Interviewer: What is the target?

Designer: A bacterial DUF1871 domain-containing protein, possibly just one domain of it.

Interviewer: Here is the target sequence: MSSNIDSDFYTLVREALHKKWDPIGVCAYSEEMGEYDGYLPNLCRILKEDGSEDQVFNFLWTAETDSMGLSGDVQATREFSRWLVSLKR

And the starting design, a 65-residue minibinder: MSEEEILFFILRGLVRTKMSLKDLRDEYERRGDYERAAEAEAAIDIIDILIEIVEELLKEVKRAQ

In silico complex, binder last:
């Protein structure tokens, strides 16, 4: 039963990475939500450990600009980070 | 396949290639093969330039449509 609650949160974040964040633009061309799965373990850990908006932002910004090499959208990533932190309420 | 869709698949491929090269660089560093790690780093720098170019092309294609 507790694994279903964790799985529901994991699934919610996974879907949000694809539909709300999506820095590469995969959502327009694929319904498969796996592109950003490599970031899920650490992101979910940060969120479960009551990570601040800044901690979430720094993680996602590093993923976007360093790991993926994209120019980045600082406002979109900040807003998404704020939304993710709000889910913990 | 549209120009935008083609450029999207190129961008995704470049991002995946960069991430693979970073893993390779890190493995070479862990093994002490700093010459091959430096070669991987140089390849990463080239991929970053290509990503910038493809991102700019995507902006142009989207603006023209």
């Amino acid at each position: 039963m507790s694994s279903n609650i964790d799985s529901d949160f994991y699934t919610l974040v996974r879907e949000a990475l694809h539909k709300k964040w999506d820095p590469i633009g995969v959502c327009a061309y694929s319904e498969e939500m796996g592109e950003y799965d490599g970031y899920l373990p650490n992101l979910c850990r940060i969120l479960k450990e009551d990570g601040s908006e800044d901690q979430v932002f720094n993680f996602l910004w590093t993923a976007e600009t360093d790991s993926m090499g994209l120019s980045g959208d600082v406002q979109a990533t900040r807003e998404f980070s704020r939304w993710l932190v709000s889910l913990k309420r | 396949m549209s120009e935008e869709e083609i450029l999207f698949f190129i961008l995704r491929g470049l991002v995946r290639t960069k991430m693979s090269l970073k893993d390779l660089r890190d493995e070479y560093e862990r093994r002490g093969d700093y010459e091959r790690a430096a070669e991987a780093e140089a390849a990463i720098d080239i991929i970053d330039i290509l990503i910038e170019i493809v991102e700019e092309l995507l902006k142009e294609v989207k603006r023209a449509q």

Where does it sit?

Designer: Across two mostly loop stretches of the target, Ile24 to Tyr39 and Thr65 to Ser71. The binder's first helix supplies most contacts, while Ile51 and Glu55 reach in from its second. All structures and binding effects here, however plausible, are computed rather than measured.

Interviewer: Is the candidate with Val15 to Trp worse at binding than the starting design, our reference?

Designer: Yes, it's predicted to be far worse. Val15, on the first helix, rests against the target's Ile24 and Met68. Tryptophan yields no reliable pose, probably because its double ring is too bulky there.

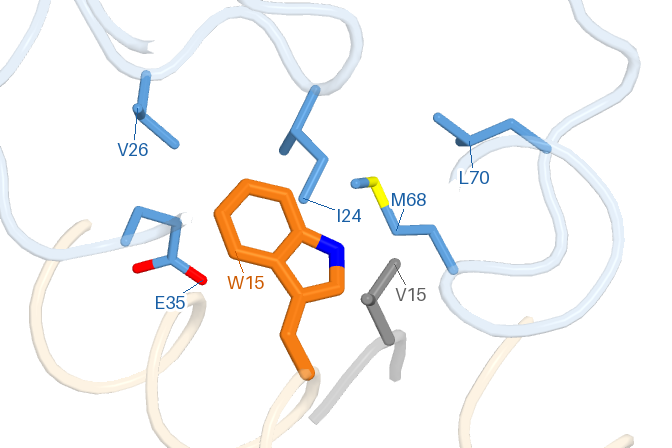
Val15 to Trp near target Ile24, Met68 and Leu70, with the old side chain gray, the new one orange and target residues blue. Here and below, any dashes link polar atoms that lie close in one sampled model; the discussion ignores those that don't recur across predictions.

Interviewer: I'm tempted to drop Glu55 to Ile. Would I miss a better binder?

Designer: No, drop it; predicted binding falls sharply. Glu55 touches the target's Leu70 and hydrogen-bonds to Ser71, including its backbone. An isoleucine side chain cannot make those bonds, which may be why no convincing complex emerges.

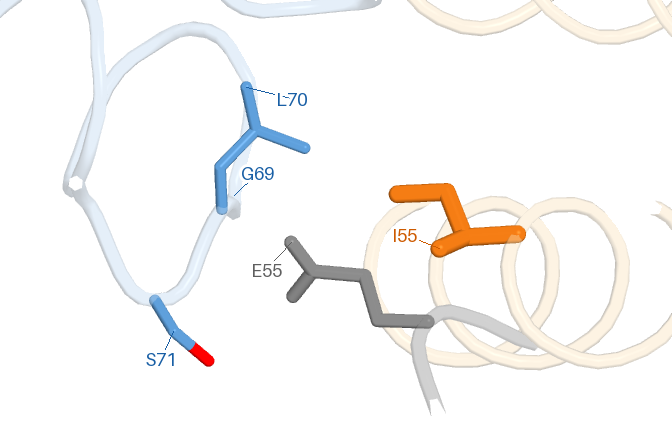
Glu55 to Ile beside target Gly69, Leu70 and Ser71.

Interviewer: Does Glu4 to Asn with Leu11 to Met strengthen binding?

Designer: No, modelled binding gets much weaker. Both first-helix positions keep their partners: Asn4 hydrogen-bonds to the target's Tyr29, and Met11 lies against Ile24 and Leu70. Farther along, the binder's Met19 gains Ser67, but Lys18 loses Gly69, and Lys22 loses its hydrogen bond and salt bridge to Asp66. That may be the cost, though I can't assign it to either mutation.

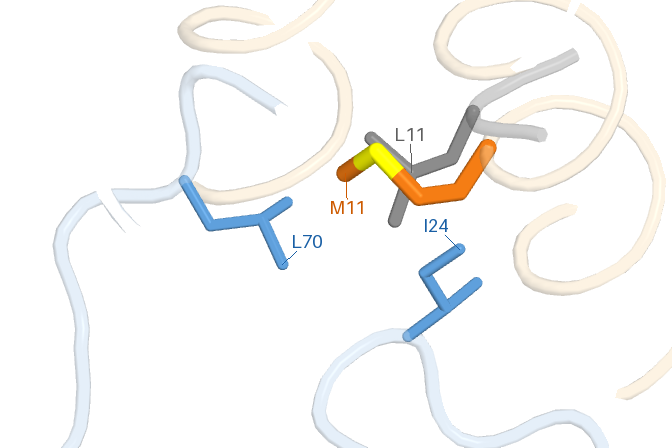
Leu11 to Met beside target Ile24 and Leu70.

Interviewer: Is the binder improved by Glu4 to Val plus Lys22 to Tyr?

Designer: It appears not; predicted binding worsens greatly. Val4 gives up the hydrogen bond to the target's Tyr29, and uncharged Tyr22 only grazes Asp66 and Ser67. Nearby packing also shifts, toward the target's Ala28 and away from Val26. Losing polar anchors at both ends of the helix plausibly outweighs any gains.

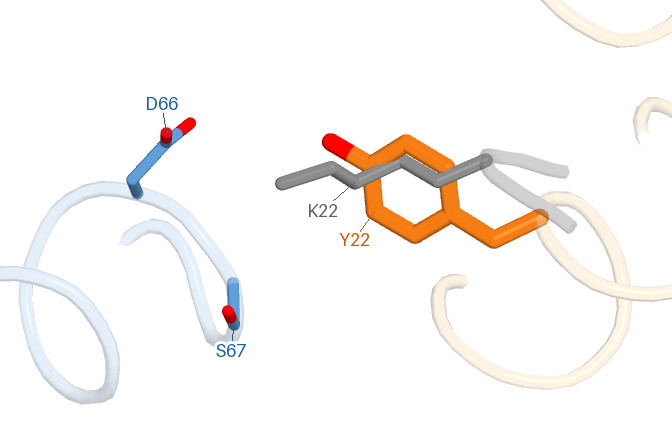
Lys22 to Tyr near target Asp66 and Ser67.

Interviewer: True or false: Glu4 to Tyr with Ile51 to Thr changes binding very little.

Designer: False; computed binding deteriorates. Tyr4 leans on the target's Tyr29 without the old hydrogen bond. Ile51 sits against Leu70, whereas the smaller, more polar threonine hardly reaches it. Either loss could be responsible.

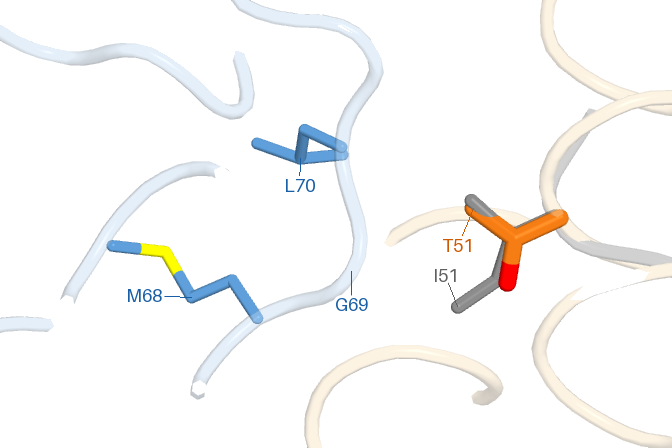
Ile51 to Thr near target Met68, Gly69 and Leu70.

Interviewer: Is Glu5 to Phe with Glu55 to Val worse than the reference?

Designer: Yes, far worse in the prediction, with no trustworthy pose. The binder's Glu5 normally touches the target's Tyr29. Valine, like isoleucine, can't reproduce Glu55's bonds to Ser71, so Phe5 need not be the cause.

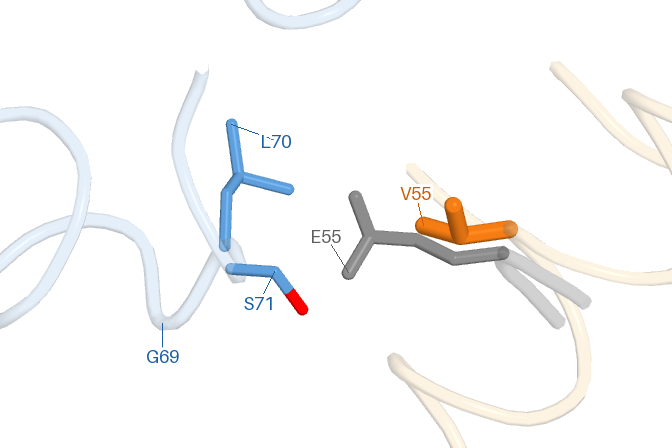
Glu55 to Val beside target Gly69, Leu70 and Ser71.

Interviewer: Would skipping Phe8 to Asn mean missing a better binder?

Designer: No, predicted binding declines. Phe8, on the first helix, covers the target's Ile24, Gly25, Val26 and Tyr29. Asn8 hydrogen-bonds to Gly25 and Tyr29 but leaves Ile24 and Val26. Even with a new salt bridge from the binder's Arg12 to Glu35, polar bonds seem a poor trade for nonpolar cover.

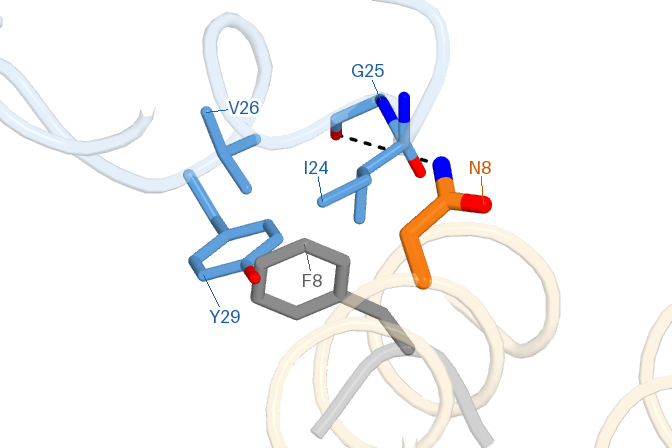
Phe8 to Asn among target Ile24, Gly25, Val26 and Tyr29.

Interviewer: Does Arg12 to Met strengthen binding?

Designer: No, it's expected to weaken it. Arg12, on the first helix, lies against the target's Glu35; methionine only brushes Ile24, Val26 and Glu35. A long, positive side chain probably suits that acidic neighbor better.

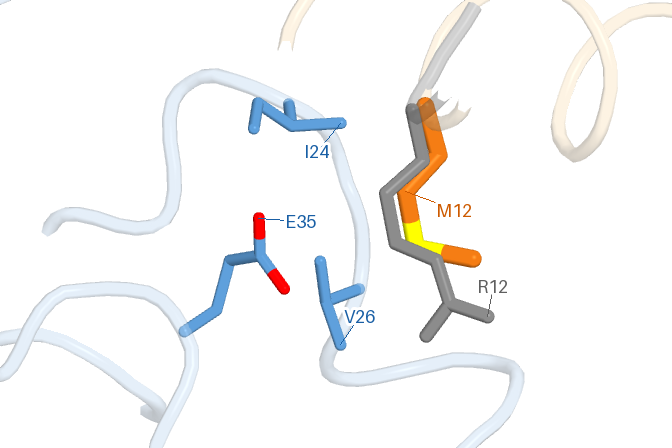
Arg12 to Met near target Ile24, Val26 and Glu35.

Interviewer: Is the design improved by Leu11 to Phe?

Designer: Apparently not; modelled binding is much poorer. Leu11 nestles against the target's Ile24 and Leu70, and phenylalanine leaves the binder without a dependable placement. Both are hydrophobic, so I suspect size and shape matter here.

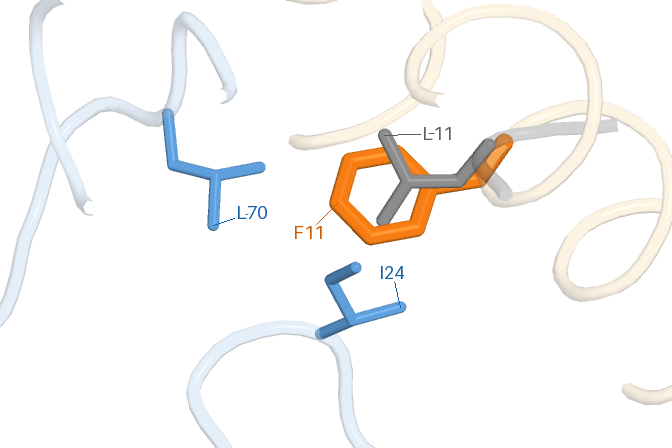
Leu11 to Phe beside target Ile24 and Leu70.

Interviewer: True or false: Met19 to Ile makes little difference.

Designer: False; predicted binding improves greatly, and this becomes the reference. Either side chain at this first-helix position only skims the target's Tyr39, Ser67 and Met68. The binder's Lys18 gains a contact with Ser67, but the contacts don't explain so large an effect.

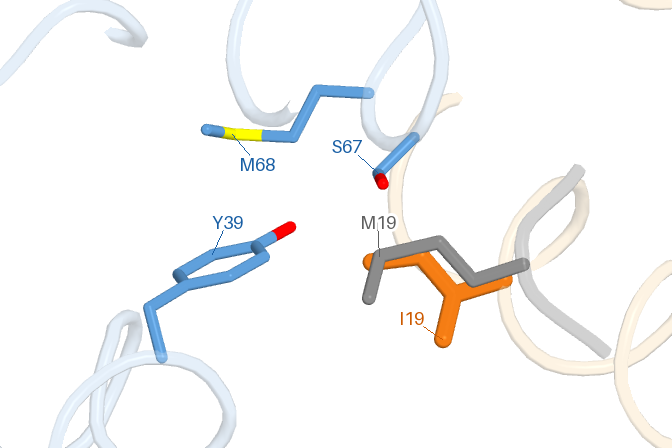
Met19 to Ile near target Tyr39, Ser67 and Met68.

Interviewer: Is Leu11 to Tyr with Glu55 to His worse than that new reference?

Designer: Yes, it's predicted to be far worse, and its pose is uncertain. Tyrosine puts another ring where leucine meets the target's Ile24 and Leu70, and histidine may not reach Ser71 as glutamate does. Either could suffice.

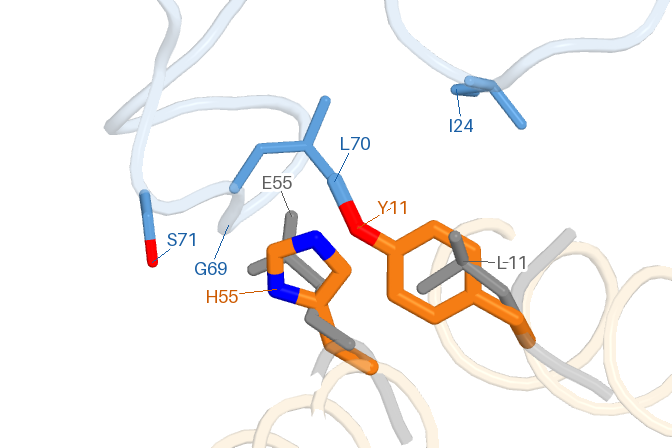
Leu11 to Tyr and Glu55 to His near target Ile24, Leu70 and Ser71.

Interviewer: Suppose I drop Leu11 to Arg with Arg12 to Met. Do I lose a better binder?

Designer: No, computed binding drops steeply, with no credible complex. Arg11 would bring charge to the target's nonpolar Ile24 and Leu70, while Met12 removes the positive charge beside Glu35, already unfavorable alone.

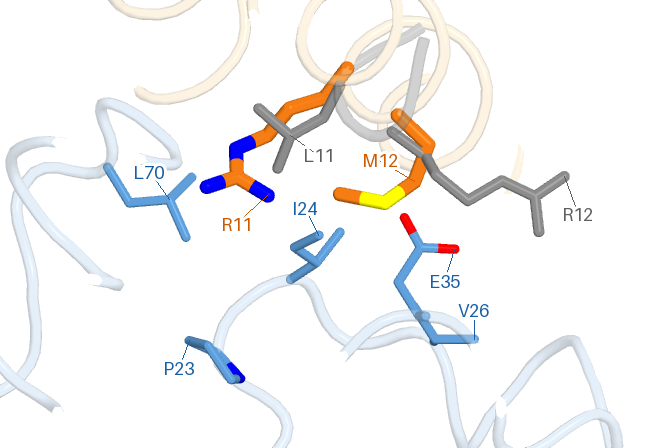
Leu11 to Arg and Arg12 to Met, laid onto the earlier design's pose, near target Ile24, Glu35 and Leu70.

Interviewer: Does Leu11 to Tyr with Glu55 to Leu strengthen binding?

Designer: No, predicted binding is much weaker, again without a reliable pose. Leu55 might suit the target's Leu70, but its side chain can't hydrogen-bond to Ser71, and Tyr11 may crowd Ile24. Their effects can't be separated.

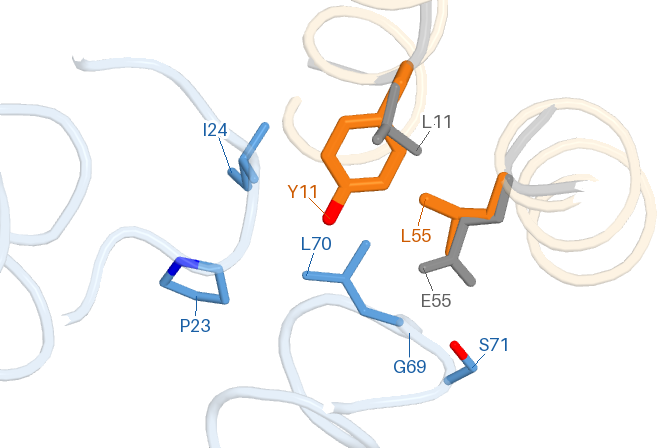
Glu55 to Leu and Leu11 to Tyr, laid onto the earlier design's pose, near target Ile24, Leu70 and Ser71.

Interviewer: Is the binder improved by Phe8 to Ile with Lys18 to Arg?

Designer: It appears so; predicted binding improves, and both join Ile19 in the reference. Ile8 loses the target's Ile24 but keeps Gly25, Val26 and Tyr29. Lys18 hydrogen-bonds to the backbone of Asp66; arginine, with more donors, bonds to that of Ser67 too. The binder's Glu4 and Phe9 also settle against Tyr29, and Arg12 against Val26. Neither mutation can take sole credit.

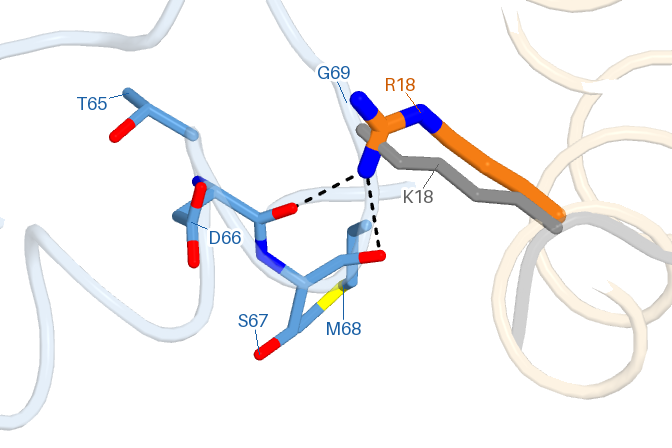
Lys18 to Arg beside target Asp66, Ser67 and Gly69.

Interviewer: True or false: Glu5 to Trp with Ile8 to Gln barely changes binding.

Designer: False; modelled binding deteriorates badly. Trp5 still meets the target's Tyr29, but Gln8 loses Val26, and the binder's Glu4 lets go of Tyr29. This echoes the polar Asn8, though tryptophan may contribute.

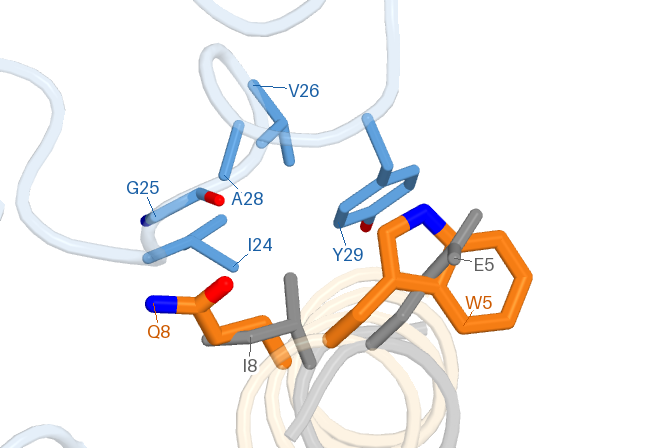
Ile8 to Gln and Glu5 to Trp near target Gly25, Val26 and Tyr29.

Interviewer: Is Ile19 to Trp with Glu55 to Lys worse than the reference?

Designer: Yes, far worse by prediction, with no settled placement. Tryptophan adds bulk where Ile19 skims the target's Tyr39, Ser67 and Met68. Lysine replaces a hydrogen-bond acceptor with a donor beside Ser71. Either might disrupt the fit.

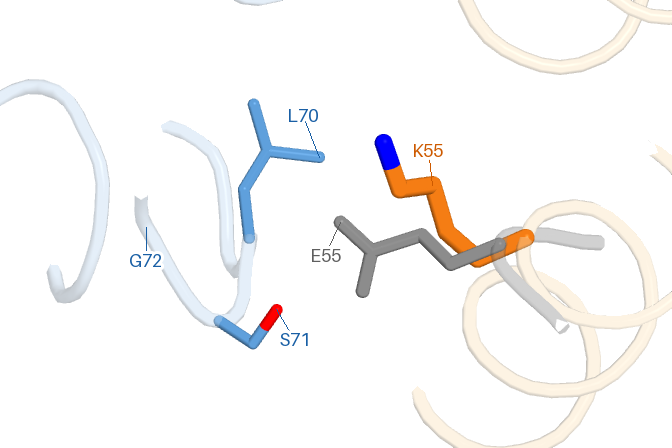
Glu55 to Lys near target Leu70, Ser71 and Gly72.

Interviewer: Which design comes out best?

Designer: The one carrying Phe8 to Ile, Lys18 to Arg and Met19 to Ile. It's predicted to bind far better than the start, with a confidently modelled interface.

Its sequence is: MSEEEILIFILRGLVRTRISLKDLRDEYERRGDYERAAEAEAAIDIIDILIEIVEELLKEVKRAQ

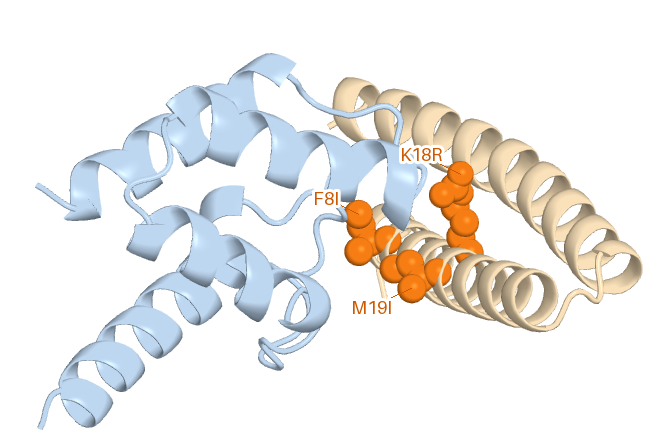
The final complex, with the target pale blue, the binder pale orange and side chains that differ from the start as orange spheres.

Interviewer: So what does this target want from a binder?

Designer: The predictions favor a nonpolar center of modest size: Ile8 over the target's Val26 and Tyr29, and Leu11 and Val15 against Ile24 and Leu70. At the edge they prefer Ile19 to methionine, and the best design keeps Ile51 near Gly69.

Around that, they favor polar anchors: Glu4 to the target's Tyr29, Glu55 to Ser71, Arg12 and Arg16 beside Glu35, and Arg18 and Lys22 at Asp66 and Ser67. Support for Glu4, Ile8, Arg18, Lys22 and Ile51 comes from paired mutations, and Arg16 is never varied.

They argue against aromatic bulk at binder positions 11 and 15, polar side chains at 8, methionine at 12, and replacing Glu55.